The target is a DUF2249 domain-containing protein from Pseudomonadota, and the sequence used may cover just one domain of it. The site is a mostly helical surface where glutamates lie among methionine, leucine and aromatic side chains.

Target sequence: MTERIIDARWLAPPEPMELTLAALEVLEPGGRLRLLIHREPHMLFSILEEWGYAYLTHANDDGSYDILIWHQGHPAPGSDQTLP

The binder was a 120-residue nanobody (VHH), starting from: QLQLQESGPGLVKPSETLSLTCTVSGGSISRSRHYWGWIRQPPGKGLEWIGHILSYGYTNYNPSLENRVTISVDTSKNQFSLKLSSVTAADTAVYYCARIRIVDLAIDHRGQGTLVTVSS

Folding the sequences together gives this model.
């Protein structure tokens, strides 16, 4: 199980979207992608749902977002179902 | 066989808007996980990326052109288009439409190209 981090807080649109989509194309079935971004990426969520990804968002105190993405149908990060 | 075909006027006057359409056949824009883009080659120069769009409408433009460029997609017609406003002679080029791989931004299919001349 691997987690890749994309810190897009320093990047102007549309680079956060392009980096995220490129990383998702090569995401292993049990892998996870963590996206750090300054704005809630509404269009990305629609694409994730259409392309079969699950995601979880956390709004940070500074207004940025931490978004964890994985393949739909795989255990969520920190799930009791992923015991080992 | 996926094919891309550019169409539009070959002559545009300075200050007007260049408008091109790419018709896609043998494949579906809406069901493809690809960028759909425009590139151009001015006379005697290399290829210049103009921009690209996802079938869901998300765009990315070359920063040097972004104030003048609009790329749009019409999935019902299986077409995407380029509008480049306020053209000058520097915009004279062969314009190509292309399908672009998301993973590495490589062009895997390209149209034949269409010459657009900006002239008084």
């Amino acid at each position: 199980m691997t987690e890749r981090i994309i810190d897009a807080r320093w990047l102007a649109p549309p680079e956060p979207m392009e980096l995220t989509l490129a990383a998702l194309e090569v995401l292993e079935p049990g892998g996870r992608l963590r996206l750090l971004i300054h704005r809630e990426p509404h269009m990305l969520f629609s694409i994730l749902e259409e392309w079969g990804y699950a995601y979880l968002t956390h709004a940070n105190d500074d207004g940025s977002y931490d978004i964890l993405i994985w393949h739909q149908g795989h255990p969520a990060p920190g799930s009791d179902q992923t015991l080992p | 066989q996926l094919q891309l075909q550019e169409s539009g006027p070959g002559l545009v006057k300075p200050s007007e808007t260049l408008s091109l359409t790419c018709t896609v056949s043998g494949g579906s824009i809406s069901r493809s996980r690809h960028y759909w883009g425009w590139i151009r080659q001015p006379p005697g120069k290399g290829l210049e990326w103009i921009g690209h769009i996802l079938s869901y409408g998300y765009t990315n433009y070359n920063p040097s052109l972004e104030n003048r460029v609009t790329i749009s997609v019409d999935t019902s017609k299986n077409q995407f288009s380029l509008k480049l406003s306020s053209v000058t002679a520097a915009d004279t080029a062969v314009y190509y439409c292309a399908r672009i791989r998301i993973v590495d931004l490589a062009i895997d299919h390209r149209g034949q190209g269409t010459l657009v001349t900006v002239s008084s």

Residues are numbered sequentially along each chain, not by an antibody scheme. On the target, the site took in M17, E18, L21, A22, L24, E25, V26, M43, I47, E50 and W51 from helices, Y53 from a strand and P14 from a loop. All structures and outcomes here came from computational prediction, with nothing measured in an assay. Each variant was made from, and compared with, the best design up to that point, called the reference.

N60G, in CDR2, ranked worse than the starting design. Neither molecule could be placed reliably on the target, so no particular contact explains the result. Glycine removes the asparagine's hydrogen-bonding amide and loosens the backbone, and either effect might have mattered. The starting design remained the reference.

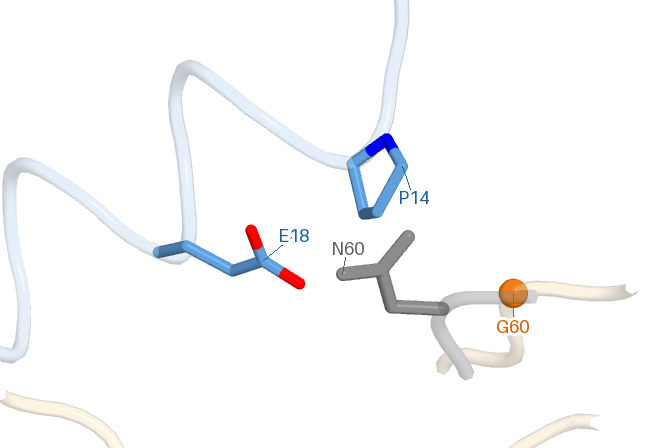
N60G with target P14 and E18, with the old side chain in gray, the new residue in orange and target residues in blue, as in all the close-ups. The close-ups each come from a single predicted structure, whose polar contacts are dashed; some don't hold up in repeat predictions, and the text doesn't count them.

I102Y, in CDR3, gave weaker predicted binding and was dropped. It put a larger, flat ring with a polar tip in place of a compact aliphatic side chain. With the binding mode uncertain before and after, the loss could not be traced to any part of the target.

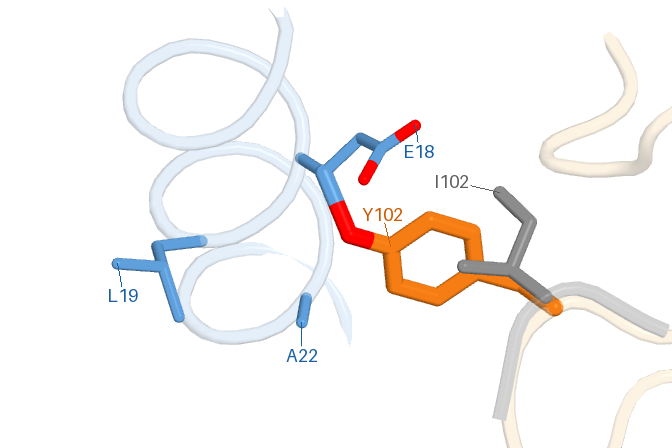
I102Y with target E18, L19 and A22, the old binder superimposed on the new pose.

With I102H, predicted affinity was also lower, and the placement stayed unreliable. Histidine is smaller than tyrosine, but it too is a ring and more polar than isoleucine. Together the two results suggested a preference for an aliphatic side chain here, and I102 stayed.

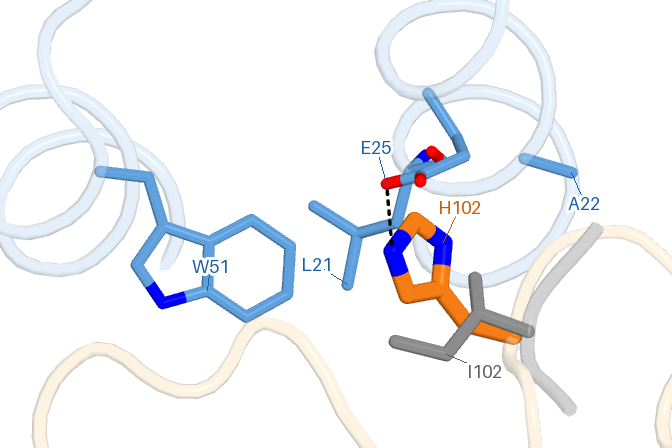
I102H shown with target L21, A22, E25 and W51.

G57N, in CDR2, ranked better and became the reference. The complex was now modelled well enough to read its contacts, yet N57 itself had no consistent contact with the target. The benefit may have been indirect: replacing a glycine restricts the backbone, which could help hold the neighboring CDR2 side chains in a useful arrangement.

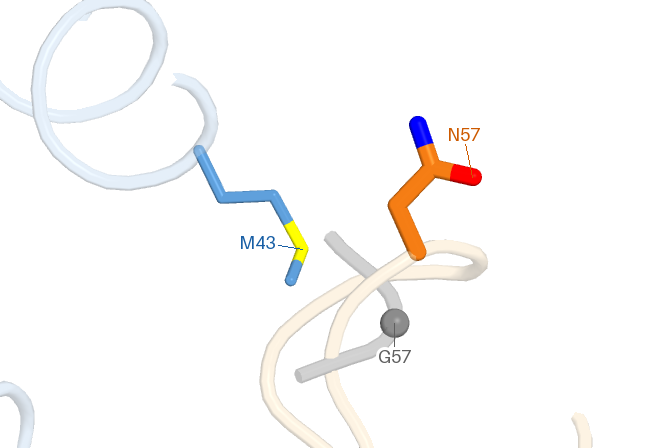
G57N shown with target M43.

R33M, in CDR1, made predicted binding much weaker. In the reference, the arginine lay against target W51 and hydrogen bonded to that residue's backbone. Methionine offers a long, flexible chain but cannot donate such a bond, and the variant no longer had a dependable placement. This pointed to a role for the arginine's polar end, and R33 was retained.

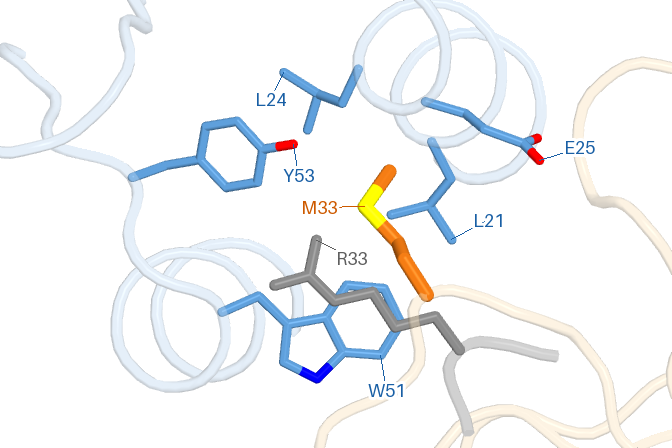
R33M among target L21, L24, E25, W51 and Y53.

Y35F, also in CDR1, was predicted to be helpful and was carried forward. The tyrosine had only grazed target E18 and L21, whereas phenylalanine packed against both, perhaps because the ring could settle closer without its hydroxyl.

The surrounding contacts shifted too. Binder R33 gained a hydrogen bond to target Y53, and binder Y58 gained both packing and a hydrogen bond with target E18, while binder N60 lost its bond to that glutamate. The benefit may therefore have extended well beyond the changed ring.

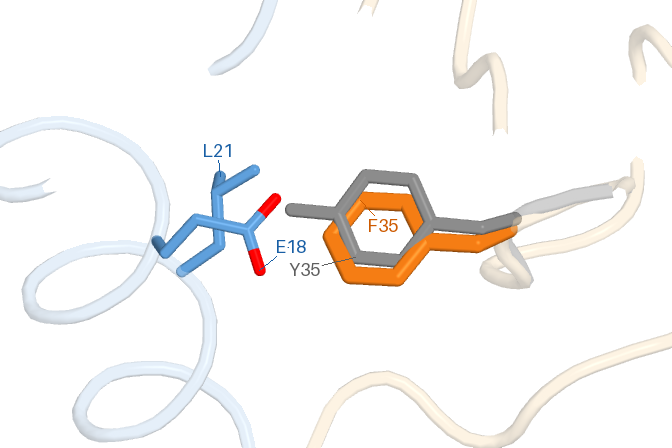
Y35F beside target E18 and L21.

N60D lowered predicted affinity relative to the G57N/Y35F reference and was not kept. Aspartate rested on target P14 just as asparagine had, but it brought a negative charge close to target E18. Since the two side chains are nearly the same shape, repulsion between the carboxylates was the likeliest cause.

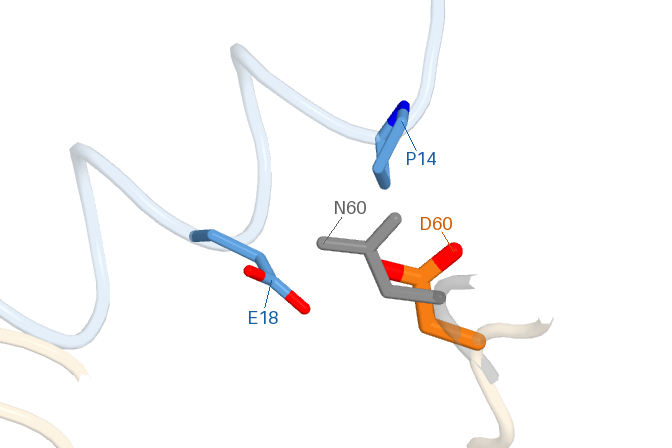
N60D beside target P14 and E18.

I102Y, tried on this newer reference, ranked far worse. Here the isoleucine's role was visible: it packed against target L21, E25 and W51. With tyrosine, the nanobody could no longer be positioned with confidence. A long, rigid ring probably fitted poorly where the short branched chain had sat, so the reference kept isoleucine.

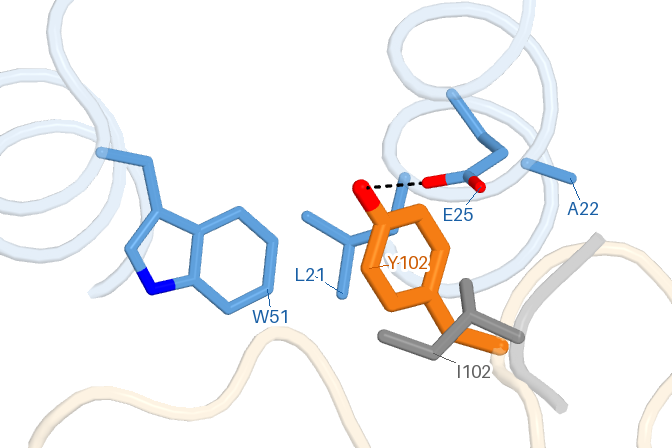
I102Y among target L21, A22, E25 and W51.

N60L was predicted to be harmful and was set aside. Leucine preserved the contact with target P14, but binder H52 lost its hydrogen bond to target E18. Covering the proline was apparently not enough, and a purely nonpolar group may have disturbed the polar arrangement around the glutamate.

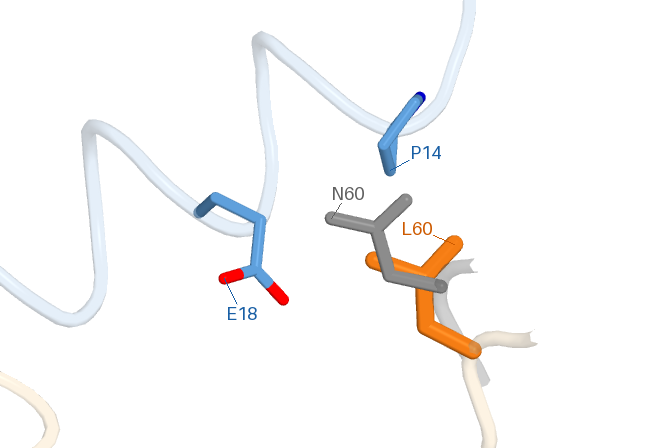
N60L with target P14 and E18.

Predicted binding was stronger with Y56T, in CDR2. The tyrosine had made no persistent contact with the target, while the smaller threonine packed against target I47. Binder N60 also recovered its hydrogen bond to target E18. One reading is that removing a bulky, unused ring let CDR2 seat itself better against the helices. The reference now carried G57N/Y35F/Y56T.

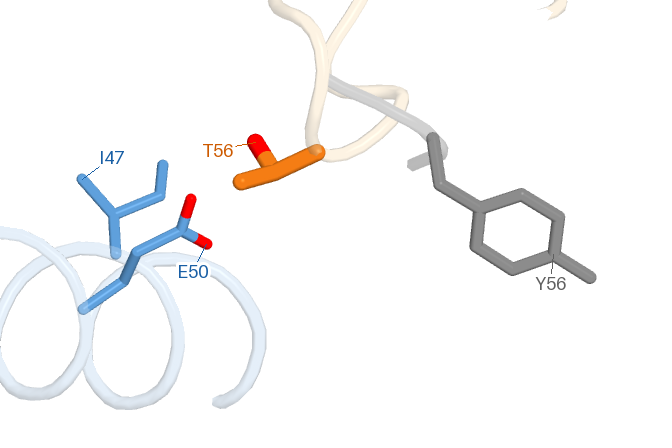
Y56T with target I47 and E50, the old binder superimposed on the new pose.

Y58I, two positions along CDR2, ranked worse. The tyrosine had spanned target P14, M17, E18 and M43 and hydrogen bonded to E18, whereas isoleucine reached only the methionines. Elsewhere, binder R33 exchanged its salt bridge to target E25 and its hydrogen bond to target Y53 for a bond to the target W51 backbone, and binder F35 came away from target L21. Tyrosine, which was retained, seemed to suit this mixed patch by offering both a broad nonpolar face and a polar tip.

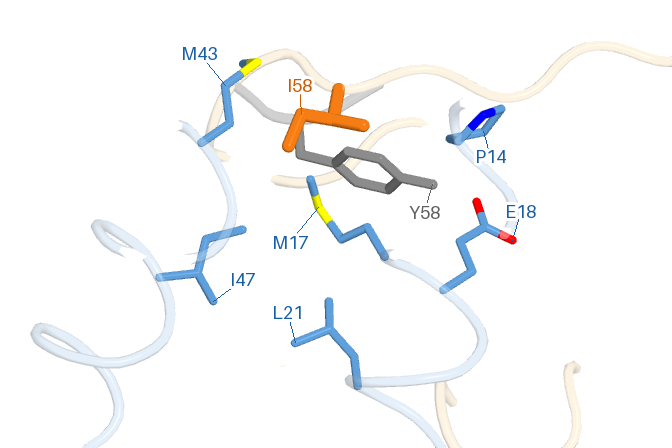
Y58I among target P14, M17, E18, L21, M43 and I47.

R33M, repeated on the current reference, gave much lower predicted affinity and was rejected again. By now the arginine formed a salt bridge with target E25, lay against target W51 and Y53, and hydrogen bonded to Y53. Methionine made only packing contacts, with target L24, E25 and W51.

New hydrogen bonds did appear, from binder S55 to target E50 and from the backbones of binder I102 and V103 to target E25, although I102 stopped packing against that glutamate. These additions evidently did not make up for the loss of the arginine's charged end.

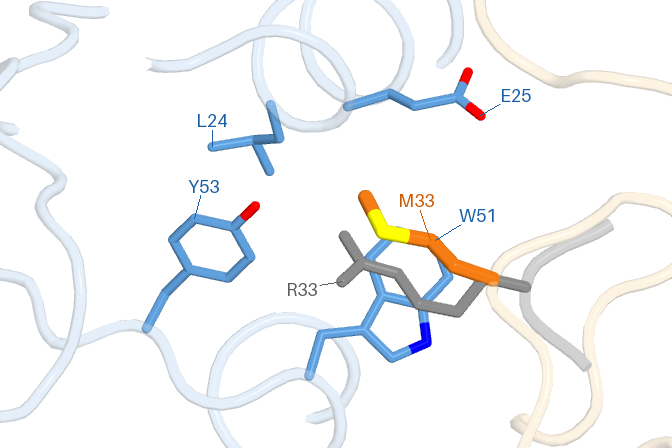
R33M with target L24, E25, W51 and Y53.

N60T ranked far worse than the reference. Asparagine had been touching target P14 and E18 and hydrogen bonding to the latter, and threonine kept only the proline contact. Binder R33 again gave up its polar links to target E25 and Y53 for the W51 backbone. Binder F35 lost its packing with target E18, though binder Y58 picked up target I47. Threonine is polar, but it may have been too short to reach the glutamate, and N60 stayed.

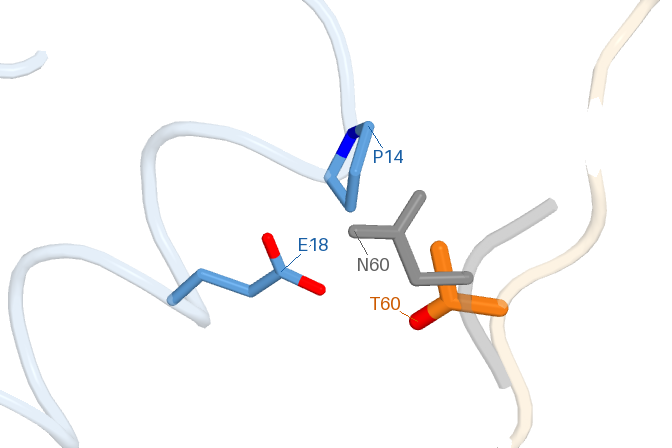
N60T next to target P14 and E18.

L54H, in CDR2, was predicted to be very harmful and was discarded. Both leucine and histidine lay against target W51, so the contacts do not explain the size of the drop. Possibly a polar imidazole was a poorer cover for the tryptophan, being more costly to remove from water.

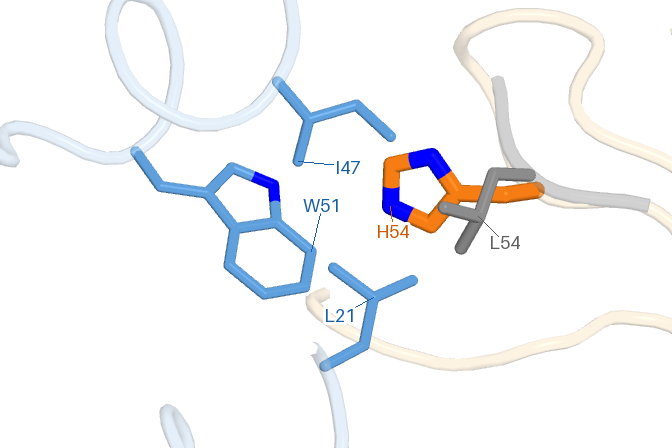
L54H with target L21, I47 and W51.

I102W led to much weaker predicted binding, although tryptophan touched the same target residues as isoleucine: L21, E25 and W51. The losses lay elsewhere. Binder R33 lost its salt bridge to target E25, and binder F35 and L54 lost their packing with target E18 and W51, respectively. Target W51 gained a backbone hydrogen bond from binder R33 and contact with binder T56. The large indole plausibly pushed its neighbors out of position, and like the other rings tried here it was not kept.

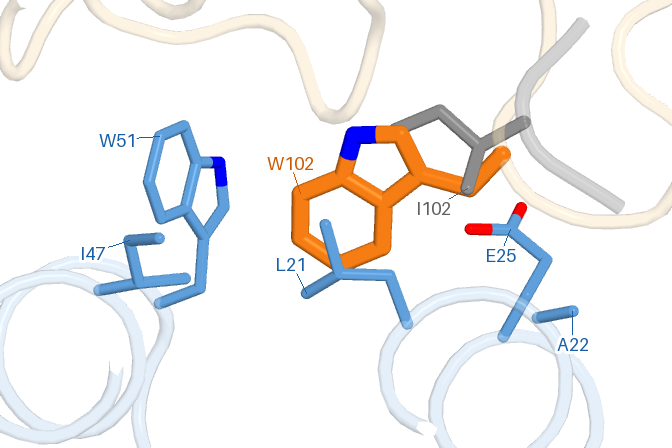
I102W among target L21, A22, E25, I47 and W51.

Predicted affinity was far lower with R33I, which left the reference unchanged. The arginine's interactions with target E25, W51 and Y53 gave way to a complex too uncertain to interpret. Isoleucine is short and uncharged, so it presumably could neither span those residues nor pair with the glutamate.

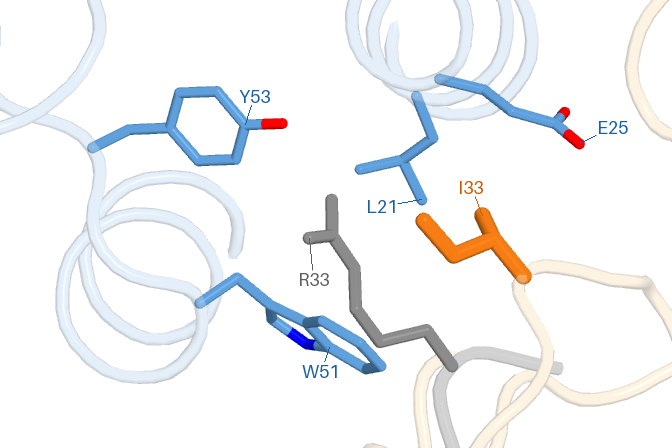
R33I with target L21, E25, W51 and Y53.

L54W ranked much worse as well. Leucine had rested against target W51, and with tryptophan no trustworthy binding mode emerged. Excess bulk is a reasonable guess, but given the histidine result, the position may more generally have favored an aliphatic shape over a flat ring. Leucine remained.

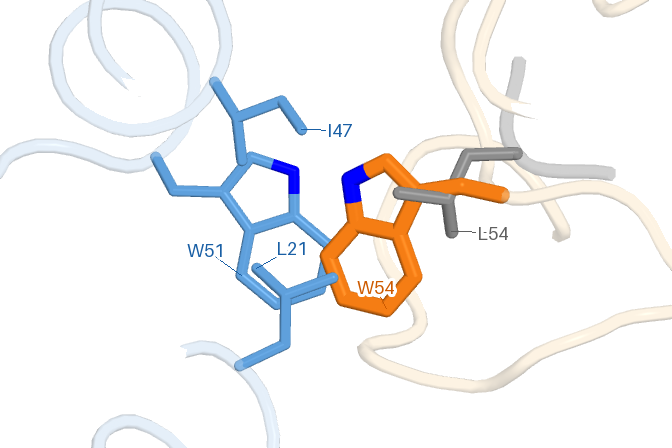
L54W with target L21, I47 and W51.

L105K, in CDR3, gave higher predicted affinity and joined the reference. Leucine had made only glancing contact with target E18, whereas lysine packed against it and formed a salt bridge. Binder T56 also gained contact with target E50. Lysine probably suited the spot because its methylene chain still provided nonpolar surface while its amine complemented the acid.

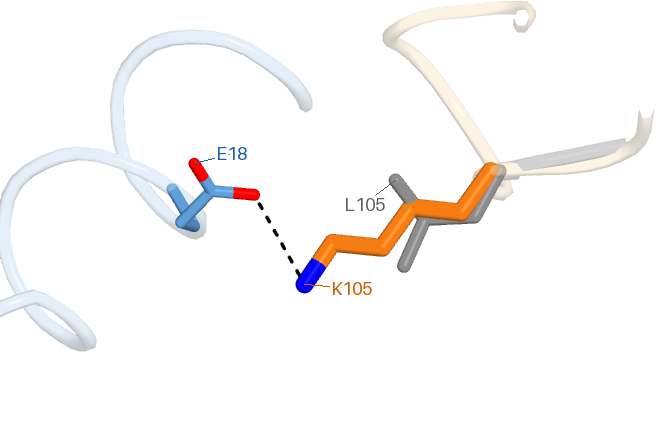
L105K beside target E18.

R33Y was predicted to be strongly harmful and was not adopted. Tyrosine packed against target E25 and W51 and hydrogen bonded to the backbone of target L21, but the arginine's salt bridge and its contacts with target Y53 were gone. The backbone of binder V103 gained a bond to target E25, while binder I102 lost its packing there. As with methionine and isoleucine, a neutral side chain seemed unable to replace arginine's combination of reach, charge and hydrogen bonding.

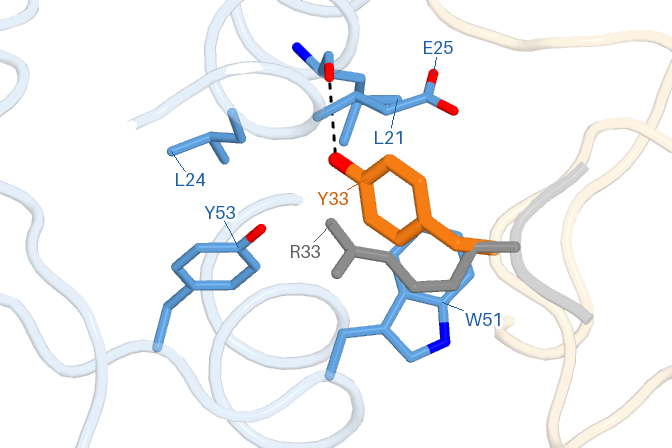
R33Y among target L21, L24, E25, W51 and Y53.

The best design overall was Y35F/Y56T/G57N/L105K, which ranked far better than the start and had a confidently predicted interface.

Its sequence: QLQLQESGPGLVKPSETLSLTCTVSGGSISRSRHFWGWIRQPPGKGLEWIGHILSTNYTNYNPSLENRVTISVDTSKNQFSLKLSSVTAADTAVYYCARIRIVDKAIDHRGQGTLVTVSS

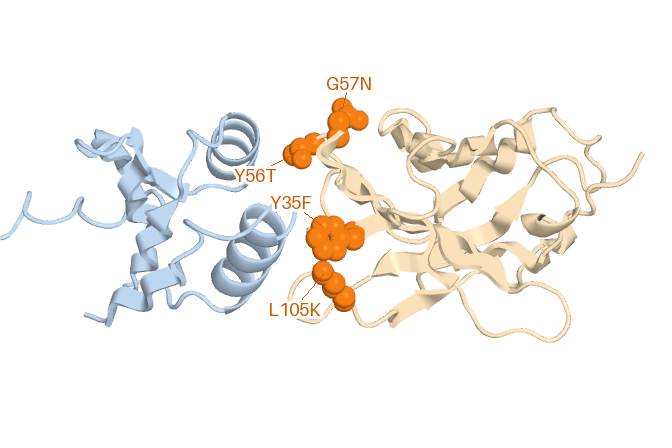
The whole final complex, with the target in pale blue, the binder in pale orange and the side chains that differ from the start as orange spheres.

Taken together, the predictions favored a binder that met the target's E18 and E25 with positive charge and hydrogen bonds. At target E25, that meant arginine at binder position 33, which also lay against target W51 and bonded to target Y53. At target E18, it meant a salt bridge from binder K105 and hydrogen bonds from binder H52, Y58 and N60, although H52 was never varied. Binder Y58 also covered target M17 and M43, and binder N60 covered target P14.

Around these polar contacts, the predictions favored modestly sized packing residues: binder L54 and I102 against target W51, binder F35 and I102 against target L21, and binder T56 against target I47 and E50. Binder V103, also never varied, lay against target E25. Asparagine was preferred to glycine at binder position 57, apparently for an indirect reason.

The changes to avoid in the binder were neutral replacements for R33, rings at 54 or 102, and trading the Y58 ring for isoleucine. At position 60, glycine, leucine, threonine and aspartate all ranked below asparagine, and the aspartate result argued against placing negative charge beside target E18.